# Mutational analysis of an antibody Fv modelled against cyanophage Pam3 gp18

The target was the cyanophage baseplate Pam3 plug gp18 domain-containing protein.

Target sequence (possibly a single domain): MADSRYAFTPSENNNPPFQITVTLDGGNYIFKTWYNIYSRRWFFTLSDLNQNVIRNAPLISSTEALDINLVFNLFSQNTLIYRDDLGFIYVKDVSSS

Starting Fv, with heavy (HC) and light (LC) chains each numbered sequentially: VH: EVQLVQSGAEVKKPGESLKISCKASGYSFTSYWIGWVRQMPGKGLEWMGIIDPGNSDTRYSPSFQGQVTISADKSISTAYLQWSSLKASDTAMYYCARTDLNTGIEDYWGQGTLVTVSS VL: DIQMTQSPSSLSASVGDRVTITCQASQDILFALNWYQQKPGKAPKLLIYDAKKLQTGVPSRFSGSGSGTDFTLTISSLQPEDIATYYCQQNVYRDRRTFGQGTKVEIK

Predicted structure:
């Protein structure tokens, strides 16, 4: 599977809420972002196609120097990172890195 | 069917103002960005800037910052490129293009508007 | 700004030839490299995005490769309808672009 990216910028224009379908380890999952007003941080929710939540965690940005895998310990063939500086979410094939 | 239809060719003199249009159809106008590209006669493509029609946020190439104005009217699904005072060096073909929000690429292009500026 | 340099500036080849066009970025752009075809008098048309993904409706003789700073567009068997100028374009940042200077392809 080729690497993929999805445009996302956490800003005032979050209507409708950001939602994409991503392929991880050959399966399809729903990735949503939302703003947590208590912590003043963006979060993501990863769920299966039946809307069962797999992970709900802060949307932490990777940098050029350091990838932070948002789905650590959940998948073996793919990593999922967010690059706030570039304005994209990346789904990377582990074999291509 | 996605279409971007640009306004017709323009012949202008230096110092005149001009506003050219790019009318979008076949999709939800505020769900995609619109970019503008210049191509001077016999030359390559130059990216000018981009607009989010939903909130009018714009970004310009440094080469075009302060030289043109990019705008949109979402009630009629139309993006605009505007000069307050044309120069002969503005003679070129101008394209609008739709930017896919998922990939960030220009997937559909207008037919182009030829602008000729001469005395 | 990220500069994109294409090679060659122009080329001539026979029908059926394998044609290779290269594009070099002035800094790492990951896989954010797109290829456009522009036929004379027409608007550009997207061929390949994100280095190697083929756009819908584009013939399979077109392919892309590379990552980082060095990228290649390949036409496996040149056809008469492939006469065009080809541009690479980077969009590693969501809100900005840079085009290469173009490569003109002709049939000899």
């Amino acid at each position: 599977m080729a690497d993929s990216r999805y445009a996302f910028t956490p800003s005032e224009n979050n209507n409708p809420p950001f939602q994409i379908t991503v392929t991880l380890d050959g399966g399809n999952y729903i990735f949503k972002t939302w703003y947590n007003i208590y912590s003043r941080r963006w979060f993501f929710t990863l769920s299966d196609l039946n809307q069962n939540v797999i992970r709900n965690a802060p949307l932490i940005s990777s940098t050029e120097a350091l990838d932070i895998n948002l789905v650590f310990n959940l998948f073996s063939q793919n990593t999922l990172i967010y690059r706030d500086d570039l304005g994209f979410i990346y789904v990377k094939d582990v074999s291509s890195s | 069917e996605v279409q971007l239809v640009q306004s017709g060719a323009e012949v202008k003199k230096p110092g005149e103002s001009l506003k050219i249009s790019c009318k979008a159809s076949g999709y939800s106008f505020t769900s995609y960005w619109i970019g503008w590209v210049r191509q001077m006669p016999g030359k390559g493509l130059e990216w000018m800037g981009i607009i989010d029609p939903g909130n009018s946020d714009t970004r310009y190439s440094p080469s075009f910052q302060g030289q043109v104005t990019i705008s949109a009217d979402k009630s009629i699904s139309t993006a605009y490129l505007q000069w307050s005072s044309l120069k002969a060096s503005d003679t070129a073909m101008y394209y609008c293009a739709r930017t896919d929000l998922n990939t960030g690429i220009e997937d559909y292009w207008g037919q182009g508007t030829l602008v000729t500026v001469s005395s | 700004d990220i500069q994109m340099t294409q090679s060659p500036s122009s080329l001539s080849a026979s029908v059926g030839d394998r044609v290779t066009i290269t594009c070099q970025a002035s800094q790492d752009i990951l896989f954010a490299l797109n290829w456009y075809q522009q036929k004379p008098g027409k608007a550009p048309k997207l061929l390949i995005y994100d280095a190697k993904k083929l756009q819908t409706g584009v013939p399979s003789r077109f392919s892309g490769s590379g990552s980082g700073t060095d990228f290649t567009l390949t036409i496996s068997s040149l056809q008469p309808e492939d006469i065009a100028t080809y541009y690479c374009q980077q969009n590693v940042y969501r809100d900005r672009r840079t085009f290469g200077q173009g490569t003109k392809v002709e049939i000899k």

All structures and binding outcomes were computational predictions, and none was measured.

## 1. HC N55D and LC L30I

HC N55, in CDR-H2, had no stable contact with the target, while LC L30, in CDR-L1, rested against target Y90. Mutating both left predicted binding essentially unchanged. HC D55 stayed free of the target and LC I30 still met target Y90, although LC R94 lost its packing on target G87. The similar hydrophobic side chains at LC 30 probably served the same purpose. The starting design remained the baseline.

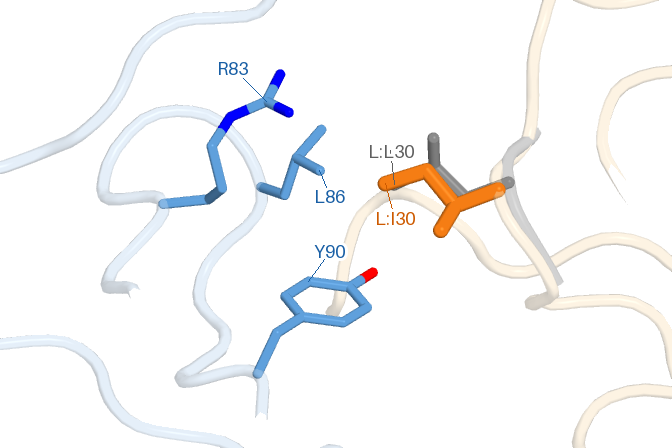
LC L30I near target R83, L86 and Y90, with the old side chain in gray, the new one in orange and target residues in blue. The close-ups each come from a single predicted structure, whose polar contacts are dashed; a bond that most other predictions lack is treated as absent in the text.

## 2. LC D50E and LC N91R

Both original residues engaged target R5: LC D50 (CDR-L2) through packing and a salt bridge, and LC N91 (CDR-L3) through backbone and side-chain hydrogen bonds. The double mutant was predicted to bind much more weakly and was discarded. No reliable pose was obtained. A new arginine beside target R5 could have caused repulsion and crowding, but this mutant did not separate the two mutations.

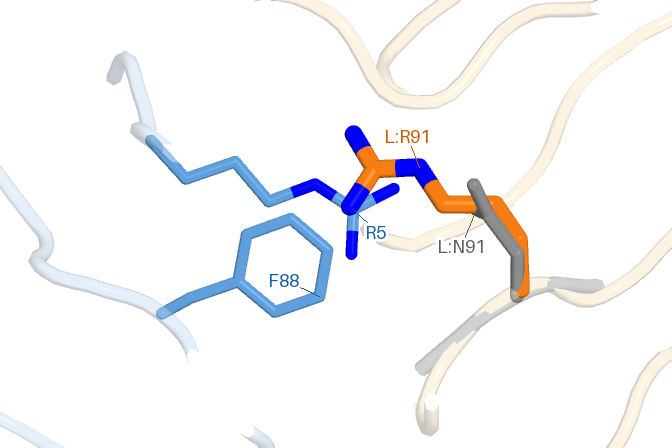
LC N91R, superimposed on the baseline pose, with target R5 and F88.

## 3. LC R94V

LC R94, in CDR-L3, lay against target A7, G87 and F88, hydrogen-bonded to T9 and shared a backbone hydrogen bond with L86. Valine was computed to be about neutral and was not adopted. It kept the backbone bond and the packing on target G87 and F88, suggesting that the lost contacts with A7 and T9 were dispensable in this mutant.

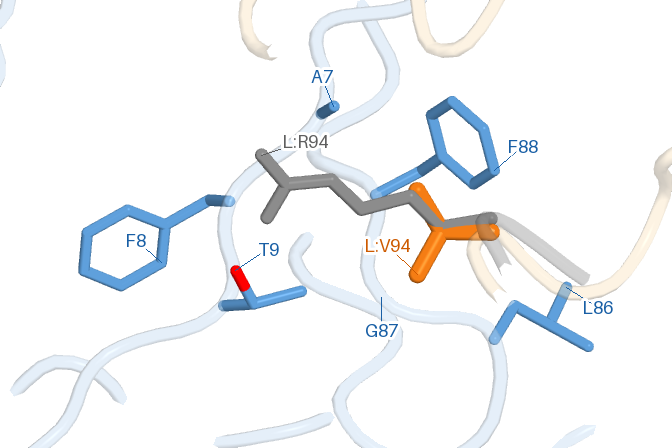
LC R94V with target A7, F8, T9, L86, G87 and F88.

## 4. LC F31Y

The ring of LC F31, in CDR-L1, was seated against target D3, S4, R5 and Y90. With tyrosine, the modelled interface deteriorated. The ring no longer reached target S4, LC K53 lost its hydrogen bond to that serine, and LC D50 lost its packing on target R5. Although the HC T103 backbone gained a hydrogen bond to target R5, accommodating the extra hydroxyl apparently disturbed a close fit.

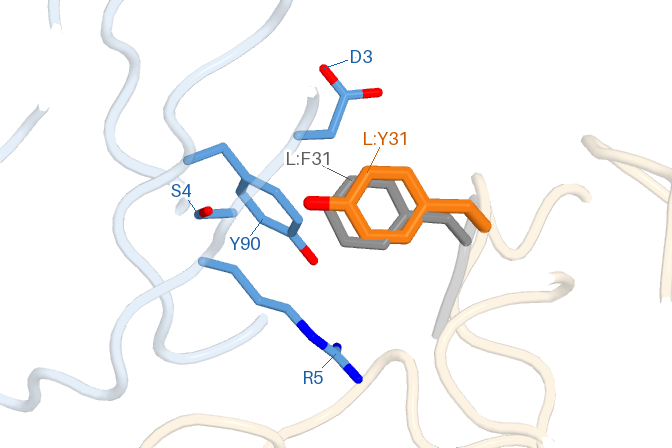
LC F31Y with target D3, S4, R5 and Y90.

## 5. LC R94P

Proline replaced the arginine that paired with the backbone of target L86 and contacted A7, T9, G87 and F88. This mutant was predicted to bind more weakly. Only packing on target F88 survived. Proline has no amide hydrogen to donate and restricts the main chain, either of which could explain the loss of the backbone bond that valine had preserved.

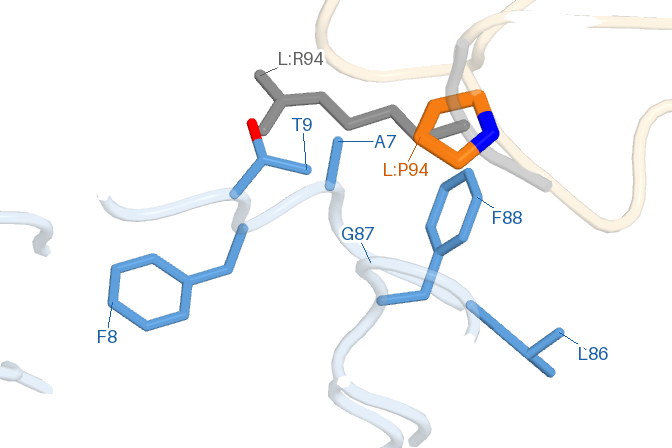
LC R94P with target A7, F8, T9, L86, G87 and F88.

## 6. LC Y93P

LC Y93, in CDR-L3, covered the target loop residues D85 and L86. Its mutation to proline was computed to be unfavorable. LC P93 only grazed target L86 and F88, so the cost probably came from removing a broad aromatic surface, perhaps together with strain in the CDR.

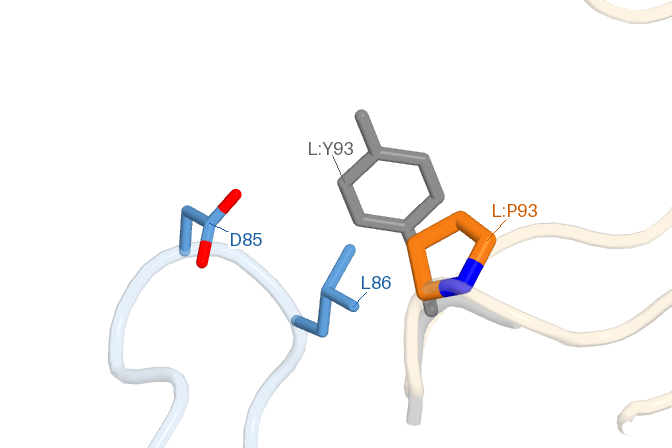
LC Y93P with target D85 and L86.

## 7. LC A32D

LC A32, in CDR-L1, made only marginal contact with target R5. Introducing aspartate caused the modelled interface to deteriorate. LC D32 packed against target R5 and Y90, forming a salt bridge with the former and a hydrogen bond with the latter. However, the pose shifted, and target R5 lost its salt bridge and packing with LC D50 and its bond to the LC N91 side chain. The new carboxylate seems to have displaced a better arrangement.

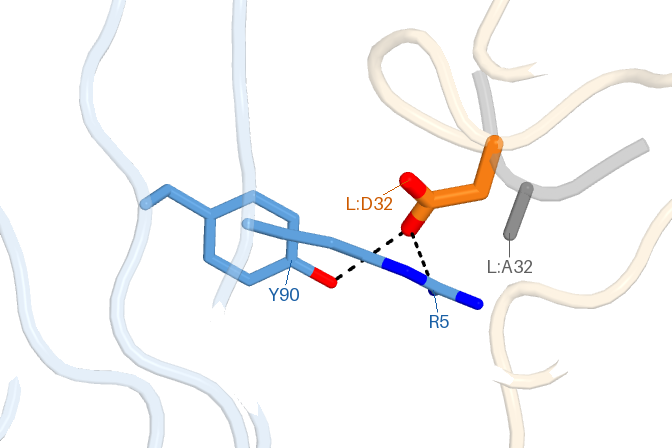
LC A32D with target R5 and Y90.

## 8. LC D50E

Here LC D50, which packed against target R5 and formed a salt bridge with it, was mutated alone. Weaker binding was predicted. Glutamate scarcely contacted target R5, and LC K53 lost its hydrogen bond to target S4. Because charge was conserved, the extra methylene was the likely cause. The larger decline of mutant 2 suggested that LC N91R had added a penalty there.

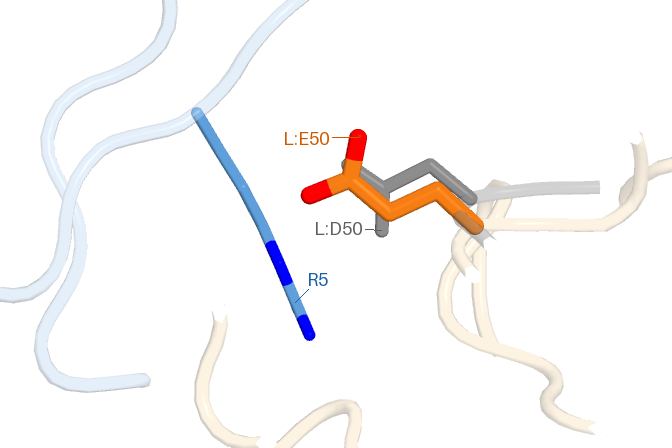
LC D50E with target R5.

## 9. LC V92G

LC V92, in CDR-L3, made hydrophobic contact with target L86. Removing its side chain was computed to be unfavorable. Glycine merely skimmed target R5, L86, F88 and Y90, and packing was lost between LC D50 and target R5 and between LC R94 and target G87. LC D28 also approached the like-charged target E64. New contacts, from the HC T103 backbone to target R5 and from LC K53 to target A2, apparently could not offset a less well packed and presumably more flexible loop.

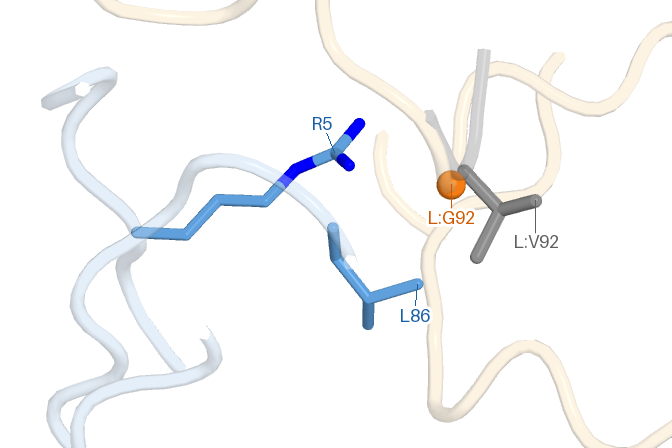
LC V92G with target R5 and L86.

## 10. LC R94T

Threonine was substituted for LC R94, which spanned target A7, T9 and L86 to F88. The modelled interface deteriorated sharply. Yet LC T94 retained the backbone bond to target L86 and packed against A7, T9, G87 and F88. These contacts did not explain why it fared so much worse than the similarly shaped valine.

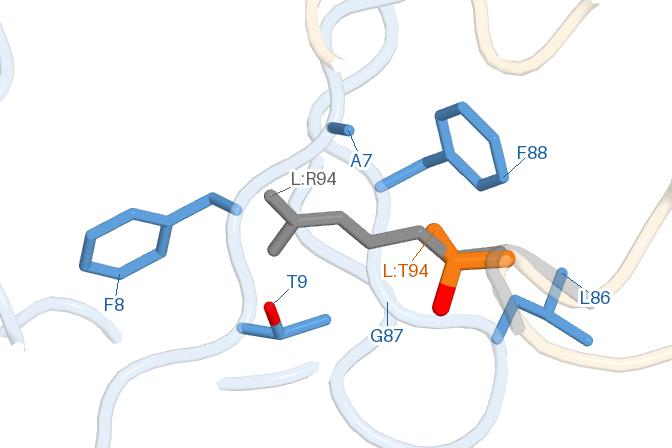
LC R94T with target A7, F8, T9, L86, G87 and F88.

## 11. HC S31I

In the baseline, still the starting design, HC S31 of CDR-H1 had no persistent target contact. The isoleucine mutant was predicted to bind more tightly and became the new baseline. HC I31 lightly brushed target N15 and P16. A larger nonpolar side chain may have suited the proline ring, although such faint contact offered only a partial explanation.

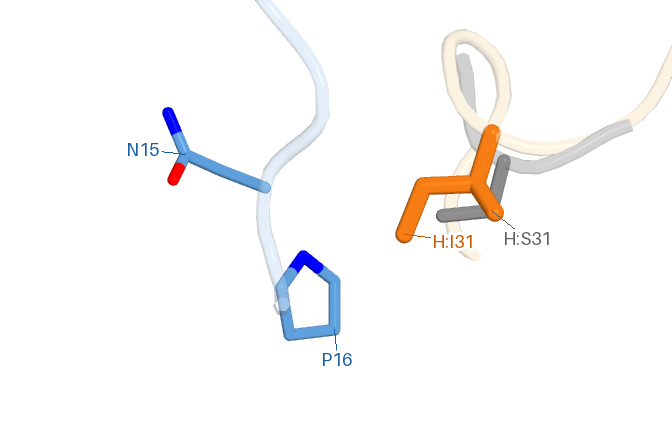
HC S31I with target N15 and P16, the previous binder being superimposed on the new pose.

## 12. LC Y93I

Isoleucine replaced the tyrosine lying over target D85 and L86. Predicted binding was weaker than that of the new baseline, so the tyrosine was kept. LC I93 made only glancing contact with target D85, L86 and F88. Taken with the proline result, this suggested that the site needed the reach or flat face of the ring, beyond simple hydrophobicity.

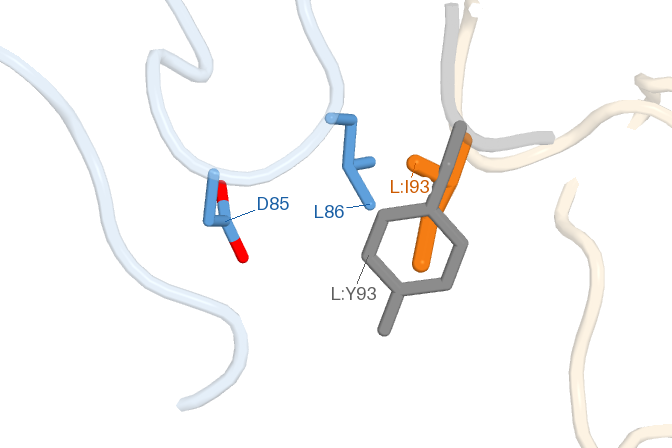
LC Y93I with target D85 and L86.

## 13. HC N102R

HC N102, in CDR-H3, formed a main-chain hydrogen bond with the backbone of target A7. With arginine the modelled interface improved, and the mutation joined HC S31I in the baseline. The backbone bond persisted, and HC I31 now packed against target P16. The arginine side chain gained no stable contact of its own, so the benefit may have been indirect, through the seating of the heavy chain.

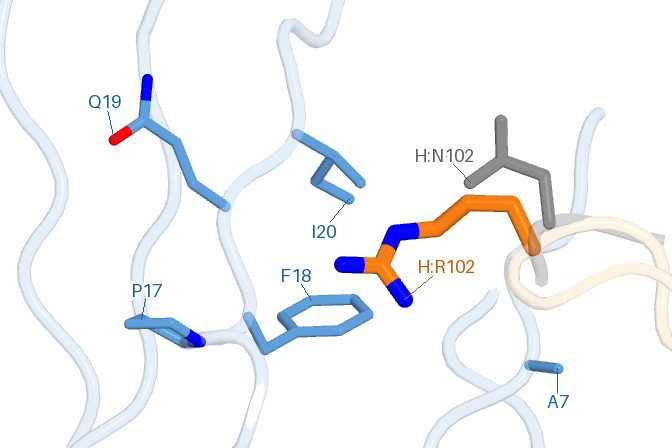
HC N102R with target A7, P17, F18, Q19 and I20.

## 14. LC N91D

LC N91 hydrogen-bonded to target R5 through both backbone and side chain. Aspartate made no appreciable difference to predicted binding and was not carried forward. The backbone bond remained, the side-chain bond became a salt bridge, and HC R102 gained a hydrogen bond to the backbone of target A7. With LC D50 already pairing with target R5, another charge may have gained little beyond its desolvation cost.

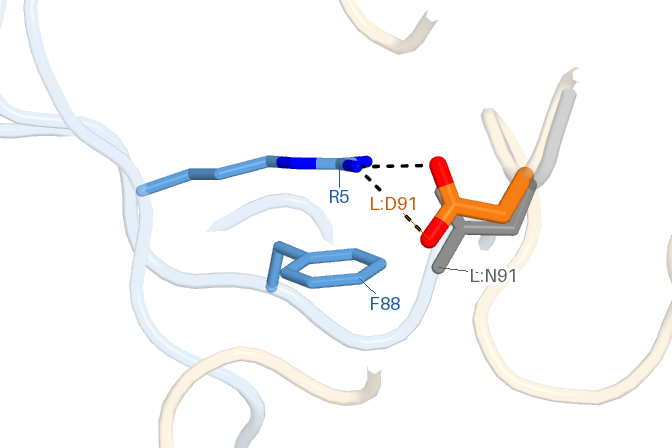
LC N91D with target R5 and F88.

## 15. LC D50E

LC D50, the packing and salt-bridge partner of target R5, was again lengthened, now alongside HC S31I and HC N102R. The mutation was computed to be strongly unfavorable. Glutamate kept the salt bridge but not the packing, while HC I31 lost its packing on target P16 and LC R94 on target A7. As in mutant 8, the longer acid appeared to fit poorly, even with the charges paired.

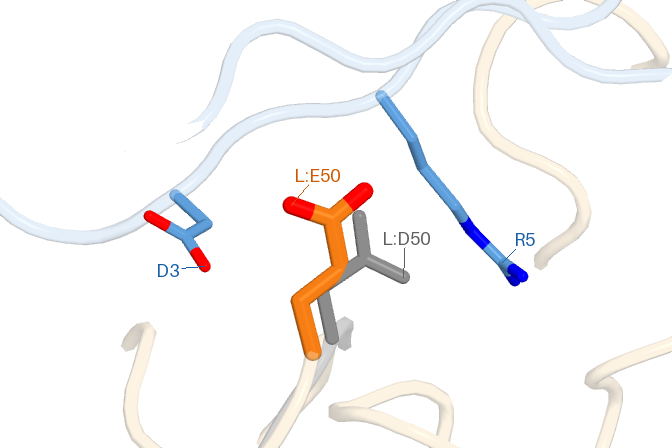
LC D50E with target D3 and R5.

## 16. HC R102L

HC R102 held target A7 through a bond between their backbones. The leucine mutant was predicted to bind about as tightly, and arginine stayed in the baseline. Leucine preserved the same bond, which suggested that the earlier gain over asparagine had not depended on positive charge.

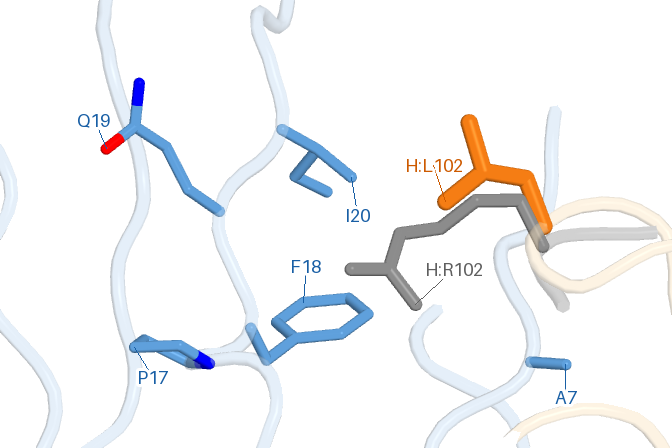
HC R102L with target A7, P17, F18, Q19 and I20.

## 17. LC A32Y

Tyrosine replaced the small LC A32, which only just reached target R5. Far weaker binding was predicted, and alanine was retained. The mutant could not be placed on the target with confidence. Since aspartate had also been unfavorable, this position probably had little room for a larger side chain beside target R5.

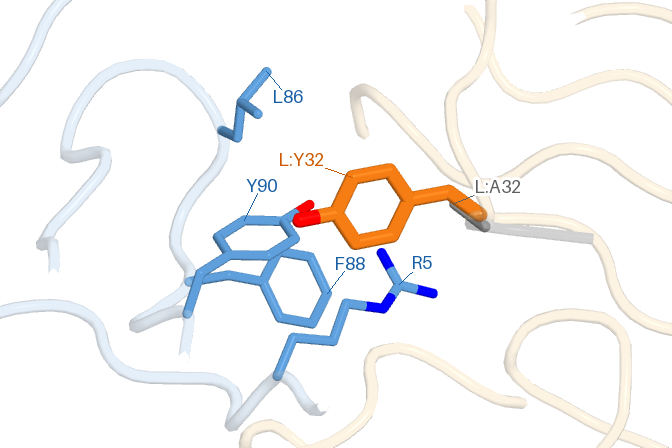
LC A32Y, superimposed on the baseline pose, with target R5, L86, F88 and Y90.

## 18. HC L101R and HC G104S

Both CDR-H3 residues had been loosely engaged, HC L101 with target A7 and P16, and HC G104 with target A7. The modelled interface improved, and both mutations were kept. HC R101 formed a salt bridge with target E12 and a hydrogen bond to the backbone of N13, while HC S104 packed against target F88. HC R102 and LC R94 also gained salt bridges to target E12, and HC R102 added a bond to the backbone of target A7. Charge pairing and added packing may both have helped, but neither mutation was tested alone.

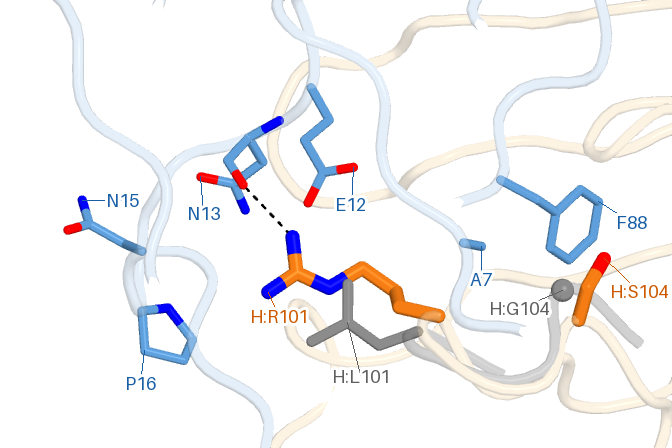
HC L101R and HC G104S with target A7, E12, N13, N15, P16 and F88.

## Final design and predicted preferences of the target

The best design carried HC S31I, L101R, N102R and G104S with an unchanged light chain. Its interface was modelled with confidence, and it was predicted to bind much more tightly than the starting Fv.

Final sequence: VH: EVQLVQSGAEVKKPGESLKISCKASGYSFTIYWIGWVRQMPGKGLEWMGIIDPGNSDTRYSPSFQGQVTISADKSISTAYLQWSSLKASDTAMYYCARTDRRTSIEDYWGQGTLVTVSS VL: DIQMTQSPSSLSASVGDRVTITCQASQDILFALNWYQQKPGKAPKLLIYDAKKLQTGVPSRFSGSGSGTDFTLTISSLQPEDIATYYCQQNVYRDRRTFGQGTKVEIK

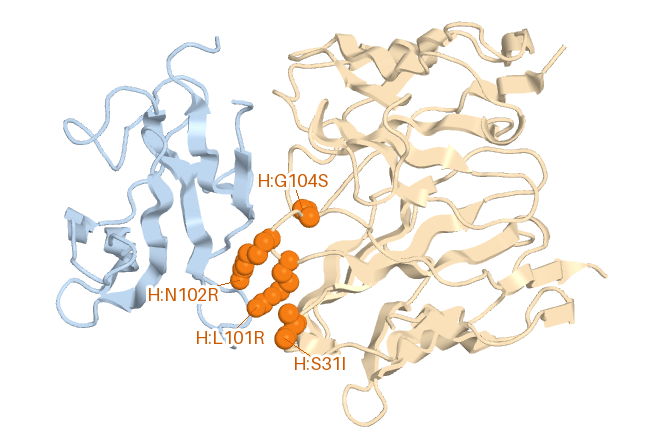
The final complex, with the target in pale blue, the binder in pale orange and side chains differing from the start as orange spheres.

The predictions favored a closely fitted light chain around target R5: a short acid at LC 50, asparagine or aspartate at LC 91, phenylalanine at LC 31 and a small alanine at LC 32. Nearby, LC K53 hydrogen-bonded to target D3 and S4, and an aliphatic residue at LC 30 met target Y90. Target D85 to F88 was best served by valine at LC 92, tyrosine at LC 93 and a backbone bond from LC 94. Valine had matched arginine there, but only in a comparison made before LC R94 engaged target E12.

In the heavy chain, the models favored isoleucine at HC 31, although it had no stable contact in the final complex, and a backbone bond from HC 102 to target A7. They also favored the combination of arginines at HC 101 and 102 facing target E12 with serine at HC 104 against target F88. In that setting, HC R102 also packed on target F18.

The predictions argued against lengthening LC D50, enlarging LC A32, adding a hydroxyl to LC F31, stripping the packing from LC V92 or Y93, and placing proline or threonine at LC 94. Arginine at LC 91 was probably unfavorable too. Overall, the computed gains came from heavy-chain positions whose side chains had been little used, whereas even conservative mutations of established light-chain contacts were neutral at best.